Reshaping a minibinder for a Chloroflexota aspartic protease

The target is a clan AA aspartic protease from Chloroflexota, or possibly one domain of it: MGHIYVDSIIQSKDGERTVKMSVDTGSTFSMLPQALVAELAMMQLPGWKQKVELADGSVKEYPVAIGTIEVAGRKSTGERVLIAEVSEPVLGVLTLEALGLTVDPTTREVKASRSWQARGPWEARPIA

The starting binder has 90 residues: EDIEMRRGLVTVRDPSSAALRRIIRALARAVGRERIARFRFLRQDPETGVITRAVTFSPRREAIARRLEPVPGSLLVVEVDGEPYAFQLE

Computed backbone of the complex, before any changes:
């Protein structure tokens, strides 16, 4: 799968900021560098960690922030993101699902997902 | 009792499932169900801070709160008009 990028609008107290994010369907969570989370004044959850099992089987723990993310005219507030040392922001599977979006591997475009709406919004997504 | 909506973390001194349901109902009444996009429930291991449960649910599904099994320190995040608000149950 090649690199797929989207413009994401992330809300902050002082307005909106467009952030170019790398779409990674192999990542459960969206990830933002600490400097960006701070610049956007996102709600950080001190003392809270998200445990993630990486592709190589190792386990890492990440601090968590909460924010509003909009992609392709679809907005999700209260979205959980991980604060991570990434060279560029990552848009993960849970954020795509919250927005009702999927990746078309042929066109390399983000598009609406019809199957997401059929499952109902209460479905638990236990993680870790 | 009225729910105060303010920026940052609000503490609620009752970590029971019944209290969680009351908070959800009070929020829906105070704000309007249509203005709440979803609730997010988070529970952590108090020793490590690691999230042990994360559930997202619709405001129309308040009965889910009976199944969330909150513990002291659990967090309810509600999104209203594009802003997240957090309530910590203690």
């Amino acid at each position: 799968m090649g690199h797929i990028y989207v413009d994401s609008i992330i809300q902050s107290k002082d307005g909106e900021r467009t952030v170019k994010m790398s779409v990674d369907t192999g990542s459960t969570f969206s990830m933002l560098p600490q400097a960006l989370v701070a610049e956007l004044a996102m709600m950080q959850l001190p003392g809270w960690k998200q445990k993630v099992e990486l592709a190589d089987g190792s386990v890492k723990e990440y601090p968590v922030a909460i924010g509003t993310i909009e992609v392709a005219g679809r907005k999700s507030t209260g979205e959980r993101v991980l604060i991570a040392e990434v060279s560029e922001p990552v848009l993960g599977v849970l954020t795509l699902e919250a927005l009702g979006l999927t990746v078309d591997p042929t066109t390399r475009e983000v598009k609406a997902s019809r199957s997401w709406q059929a499952r109902g919004p209460w479905e638990a997504r236990p993680i870790a | 009792e009225d729910i105060e909506m303010r920026r940052g973390l609000v503490t609620v001194r009752d970590p029971s499932s019944a209290a969680l349901r009351r908070i959800i109902r009070a929020l829906a009444r105070a704000v309007g169900r249509e203005r709440i996009a979803r609730f997010r429930f988070l529970r952590q291991d108090p020793e490590t801070g690691v999230i042990t449960r994360a559930v997202t649910f619709s405001p129309r599904r308040e009965a889910i709160a009976r199944r969330l099994e909150p513990v002291p320190g659990s967090l309810l995040v509600v999104e209203v008009d594009g802003e997240p608000y957090a309530f910590q149950l203690e």

The site lies mostly on the target's strands and loops. It mixes the nonpolar side chains of M43, L45, W48 and I66 with a more polar stretch from S76 to R80, while W122 sits in a helix. The binder meets it with strands of its own and a loop that hydrogen-bonds to the backbone of target K49.

Every structure here is computed, and every binding verdict is a prediction from the modeled interface, with nothing measured. Swaps are always in the binder, and each design is built from and compared with the current lead, initially the starting sequence.

What happens with R7F and R40K?

Prediction: the effect is positive, and this design becomes the current lead. In a binder loop, F7 keeps the contact with target K13 without setting one positive charge beside another. On strand 2, K40 retains arginine's salt bridge to target E79 and its hydrogen bonds to S76 and the T77 backbone, giving up the one to G78. Relief of repulsion may help, but the two swaps cannot be judged separately.

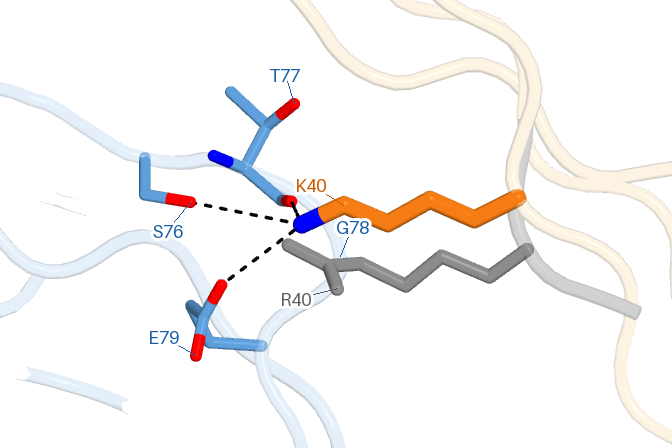
R40K beside target S76, T77, G78 and E79, with the old side chain in gray, the new one in orange and target residues in blue. Here and below, any dashes link polar atoms that lie close in one sampled model; the text goes by what most predictions agree on, which may be fewer bonds.

How do L42Y, G82N and A86Y fare together?

Prediction: the design is superior by the score and takes over as lead. On strand 2, Y42 keeps leucine's contacts with target W48 and R80, reaches I66 and hydrogen-bonds to the G78 backbone. On strand 5, where alanine only grazed target M43, Y86 rests against M43, I66 and G78. Loop residue N82 trades a backbone hydrogen bond to target K75 for a packing contact. The binder repositions, and the two rings plausibly cover nonpolar surface that the smaller residues left open.

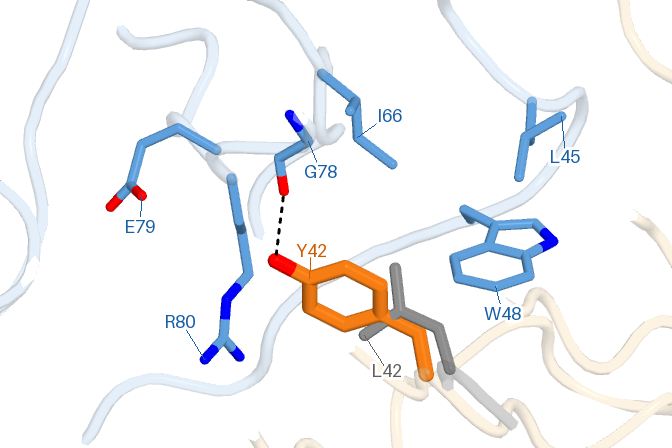
L42Y with target W48, I66, G78 and R80.

What about K40N with Q44Y?

Prediction: the effect is negative. Short, neutral N40 still bonds to the backbone of target T77 but loses S76 and the E79 salt bridge. Y44, also on strand 2, touches target W48 as glutamine did and adds a bond to the K49 backbone. However, the binder moves, and its G49 and I51 lose their own backbone bonds to that residue. Either set of losses could outweigh the gain.

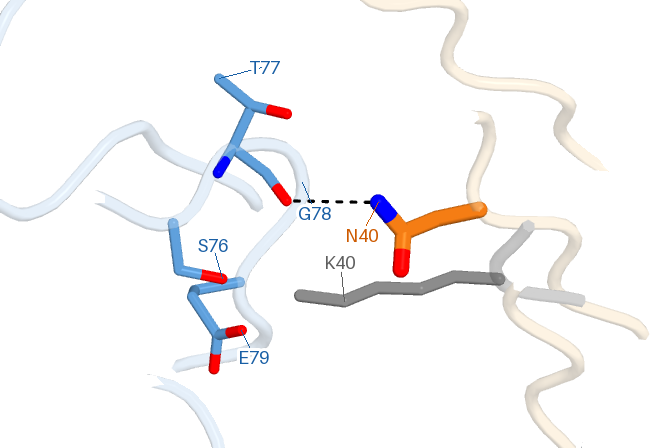
K40N near target S76, T77 and E79.

What follows from I51A and P84Y?

Prediction: the effect is strongly negative, with no reliable placement of the binder. In the lead, loop residue I51 lies against target W48 and V64, and P84 on strand 5 meets target T77. Alanine offers much less nonpolar surface, while tyrosine needs more room than proline. Either might be responsible.

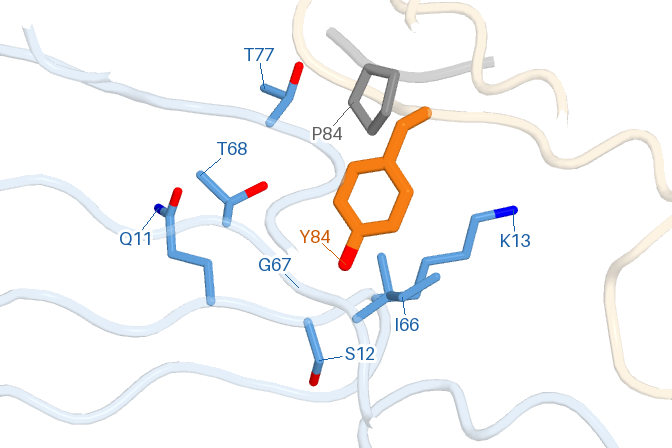
P84Y near target I66, T68 and T77.

How does the trio Q44I, T48A and E79Y compare?

Prediction: it is inferior by the score. I44 maintains contact with target W48, and the backbone of loop residue A48 gains a hydrogen bond to target K49. On strand 4, Y79 still touches target T77 but lacks glutamate's hydrogen bond to it. That missing bond is a possible cause.

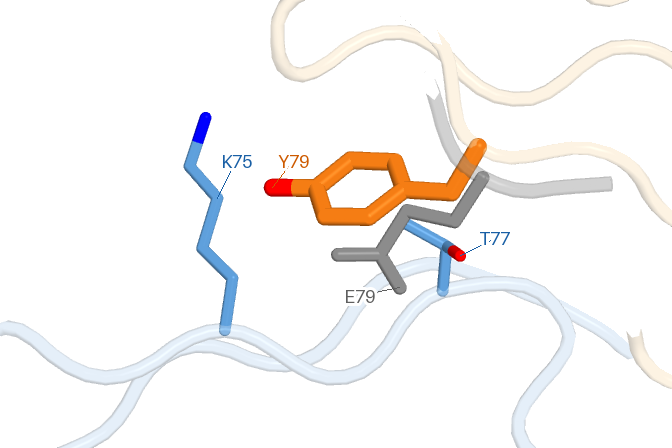
E79Y beside target K75 and T77.

What do K40R, G49T and I64L do?

Prediction: their combined effect is negative. R40 keeps the bonds to target S76 and T77 and touches G78, but here forms no salt bridge to E79. Loop residue T49 preserves the backbone pairing with target K49 and adds hydrogen bonds to G47 and K49. Position 64, in helix 2, has no stable contact before or after. The lost bridge may matter, or the loop may prefer glycine's flexibility.

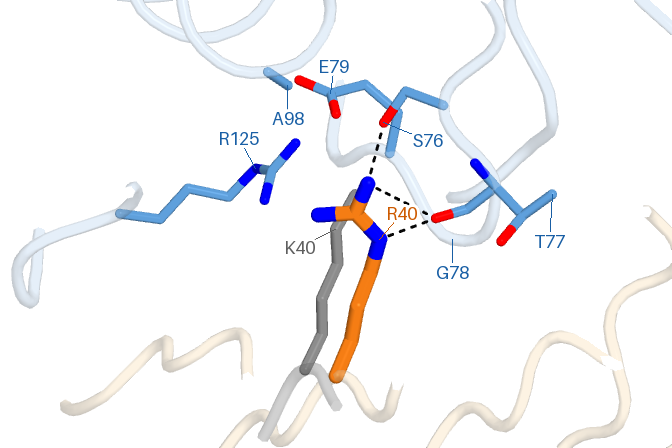
K40R with target S76, T77, G78 and E79.

And E83K with Y86E, both on strand 5?

Prediction: the design is far inferior, and its bound position is uncertain. Binder E83 only brushed target T77, whereas Y86 covered target M43, I66 and G78. Putting a charge against that nonpolar patch seems the likelier problem, though the charge reversal at 83 could contribute.

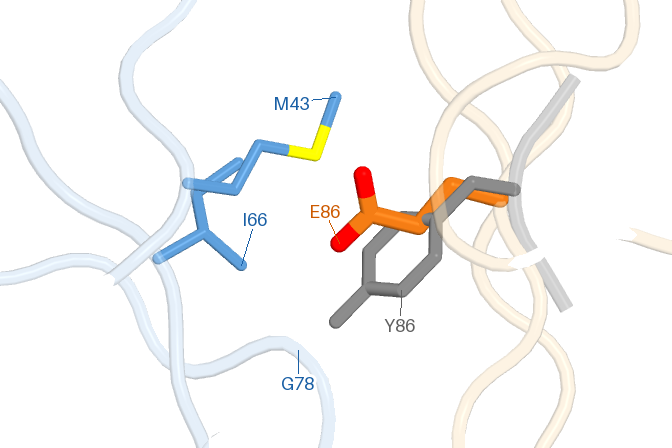
Y86E by target M43, I66 and G78.

What comes of Y42N and E83L?

Prediction: a large negative effect. N42 still touches target W48 and hydrogen-bonds to R80, but loses I66 and the bond to the G78 backbone. L83 has no lasting contact, and the binder settles differently. A small amide seems a poor substitute for a ring spanning this part of the site.

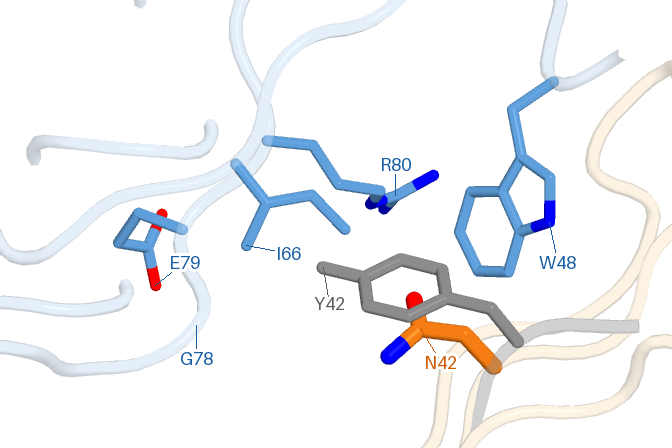
Y42N among target W48, I66, G78 and R80.

How do Y42F, A54I and F57S perform?

Prediction: much worse by the score, with no dependable model of the complex. Phenylalanine lacks the hydroxyl available to Y42 for bonding to the target backbone. On strand 3, isoleucine adds bulk where A54 skimmed target R80, R125 and P126. F57 had no persistent target contact, but serine there might weaken the binder's fold. The hydroxyl alone therefore cannot be blamed.

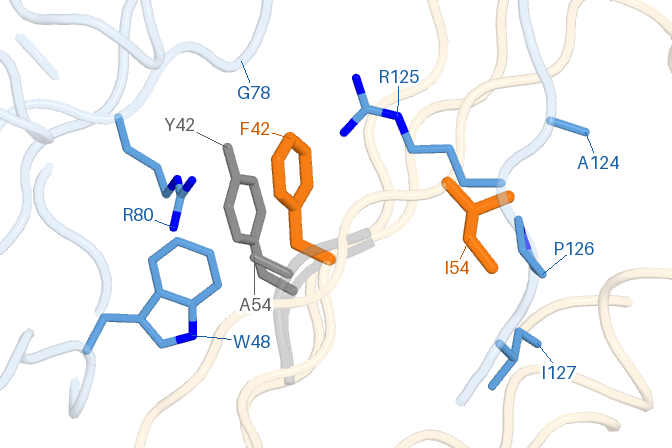
Y42F and A54I with target W48, G78, R80, R125 and P126.

What is the result of A54M, I64V and E79I?

Prediction: the effect is strongly negative. M54 makes fuller contact with target R80, and V64 stays clear of the target. I79 loses the hydrogen bond to target T77 and most of its contact there. The binder also shifts, parting its V77 from target G78. The added contact at 54 apparently does not compensate.

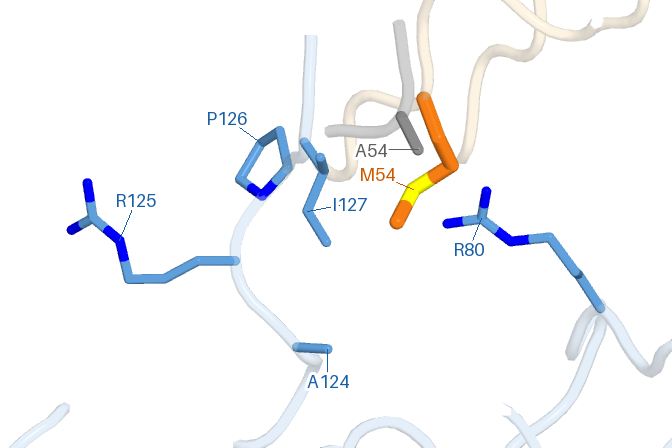
A54M near target R80, R125 and P126.

What about A54V, T56V and Y86G?

Prediction: the design falls far below the lead and yields no trustworthy binding arrangement. Both valines replace strand 3 residues that only graze the target, near R80 and W122 respectively. Glycine removes the ring that covered target M43 and I66, and is generally unfavorable in a strand. That is a plausible cause, though crowding at 54 is possible too.

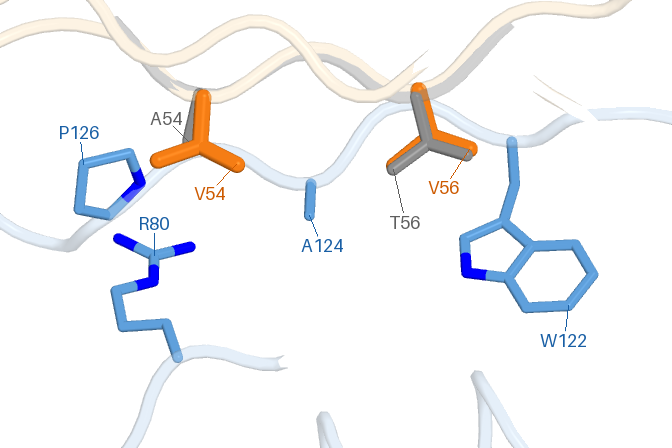
A54V and T56V, laid onto the lead's pose, with target R80, W122, A124 and P126.

Where do F7R and Q44P take the design?

Prediction: the effect is positive, making this the current lead. Restored R7 only brushes target S12 and K13, where phenylalanine sat against them, so a ring at 7 appears unnecessary. P44 touches target W48, as glutamine did. The contacts do not explain the gain, although proline may stiffen the end of strand 2 in a useful shape.

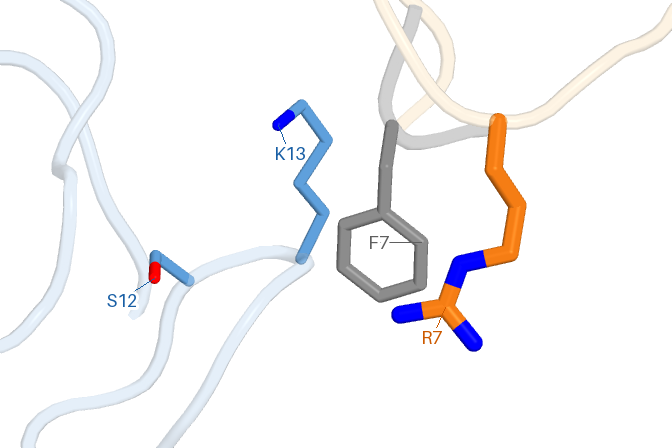
F7R beside target S12 and K13.

How do V50R, A54K and Q88L fare?

Prediction: they are inferior by the score. Loop residue V50 lay against target K49 and K51. Arginine gains a salt bridge to target E61, but loses the K49 contact and brings its charge near K51. K54 sits at the fringe of target R80, another positive residue, while L88 on strand 5 just skims L45. Repulsion may offset the new bridge.

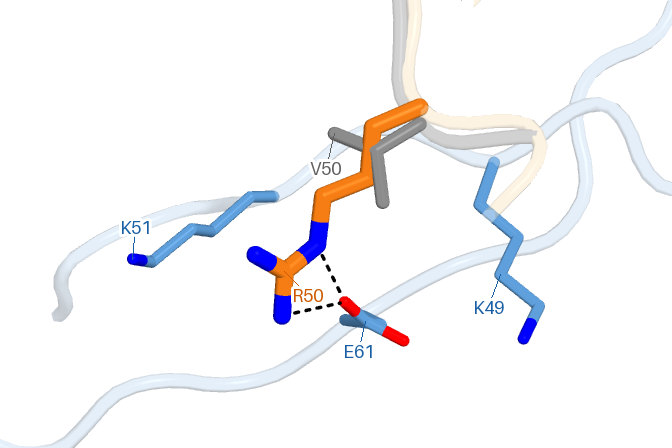
R50 of the V50R swap among target K49, K51 and E61.

What happens with L75Y and Y86W?

Prediction: the effect is heavily negative, and the binder cannot be placed with confidence. On strand 4, L75 was fitted against target L45 and W48, while Y86 covered the M43 and I66 patch. Both replacements are larger, so one or both may overfill the space.

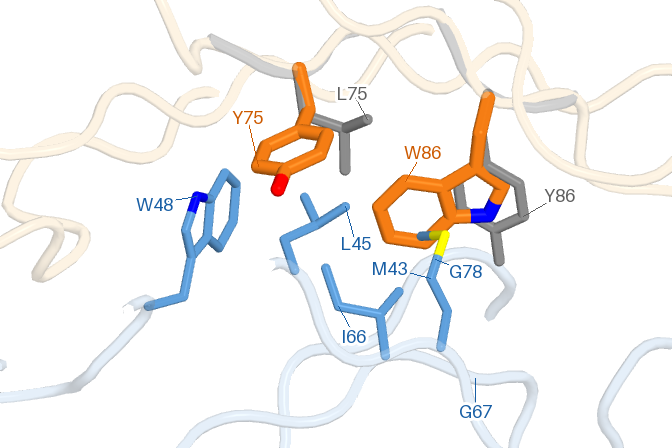
Y86W and L75Y, laid onto the lead's pose, with target M43, L45, W48 and I66.

And R7Y, R61F and E79A?

Prediction: the effect is negative. Y7 makes closer contact with target K13, but loop residue F61 loses the contact arginine had with target W122. Arginine's long, charged side chain can lie favorably along a tryptophan ring. A79 still touches target T77 without hydrogen-bonding to it. Either loss could account for the decline.

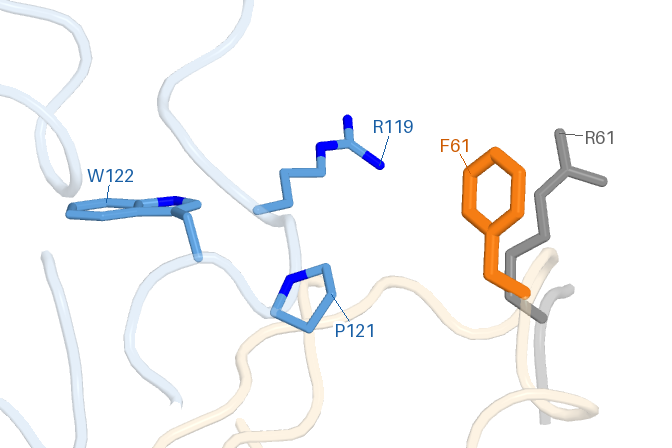
R61F near target R119, P121 and W122.

How does K40S with P44M compare?

Prediction: it is far inferior to the lead. Serine is short and uncharged, and all of lysine's bonds to target S76, T77 and E79 disappear. M44 keeps contact with target W48, but the binder moves and its Y86 leaves target I66 and G78. Losing the polar anchor, the proline or both may unsettle the neighboring packing.

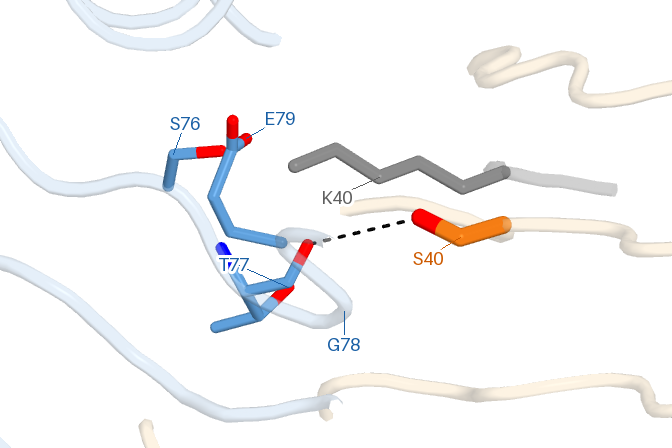
K40S with target S76, T77, G78 and E79.

What do K40E, R61K and E83D bring?

Prediction: a strongly negative effect, with no credible bound position. E40 puts a negative charge where lysine paired with target E79, so repulsion is a natural suspect. The other swaps preserve charge but shorten the side chains that met target W122 and grazed T77.

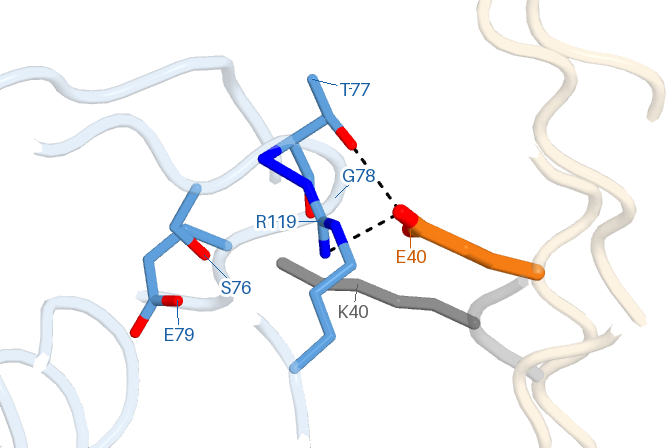
K40E near target S76, T77 and E79.

What about K40R, this time with T48S and F57W?

Prediction: the effect is about neutral, and the lead stays. R40 now keeps the salt bridge to target E79 along with the bonds to S76 and T77, and adds one to the G78 backbone. S48 preserves threonine's backbone bond to target K49, and W57 just reaches target P121. Arginine seems a workable alternative to lysine when the bridge forms.

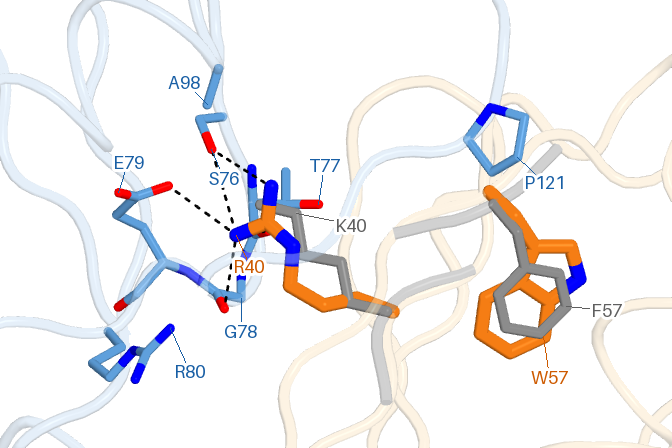
K40R and F57W with target S76, T77, G78, E79 and P121.

What follows from P44W and Q88M?

Prediction: the design is inferior by the score. W44 touches target W48, as proline did, and M88 gains a fuller contact with target L45. Meanwhile, binder L75 loses target L45, Y86 loses target G78, and Y42 loses a bond to the target R80 backbone. The new side chains may be displacing well-placed neighbors.

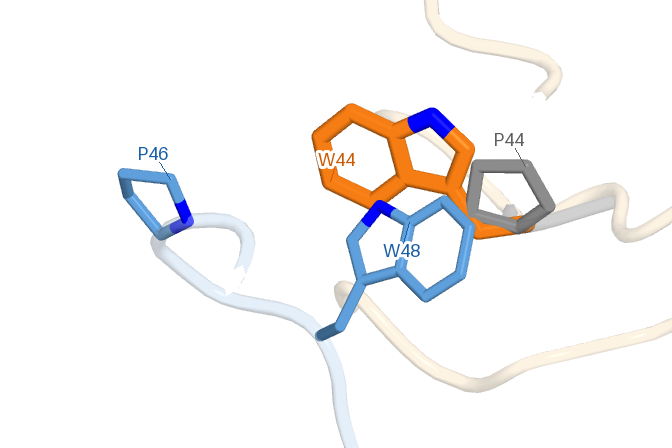
P44W beside target P46 and W48.

The best design overall is the lead produced by F7R and Q44P. It is far superior to the start by the score, has a confidently predicted interface, and carries R40K, L42Y, Q44P, G82N and A86Y: EDIEMRRGLVTVRDPSSAALRRIIRALARAVGRERIARFKFYRPDPETGVITRAVTFSPRREAIARRLEPVPGSLLVVEVDNEPYYFQLE

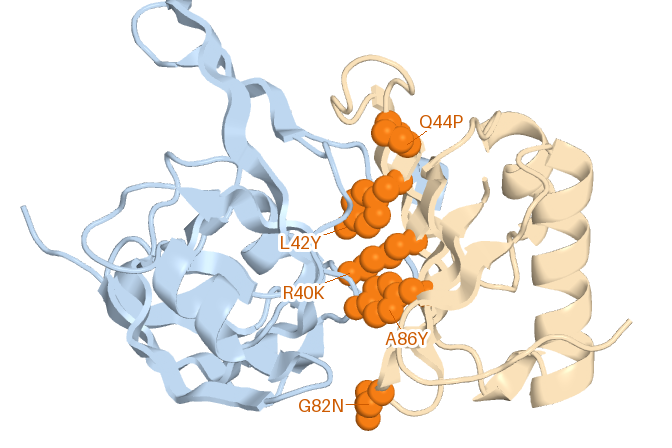
The final complex, with the target in pale blue, the binder in pale orange and side chains that differ from the start as orange spheres.

So what does this target want? Since the swaps came in groups, preferences at single positions remain inferences. The predictions favor tyrosines at binder positions 42 and 86, covering target W48, I66 and M43, with Y42 also bonding to the target backbone. They favor a long, positive side chain at 40 that reaches target S76, T77 and E79, and a glutamate at 79 that hydrogen-bonds to target T77.

Around target W48, the favored arrangement is proline at binder position 44, isoleucine at 51 and leucine at 75, with the loop at G49 and I51 paired to the backbone of target K49. Binder R61 and I64 against target W122, and P84 against target T77, round out the interface.

The predictions argue against a short or acidic residue at 40, replacing either tyrosine, enlarging A54, or adding positive charge beside target K51. They also discourage extra bulk around target L45 and W48, where gaining a contact can come with losing established ones.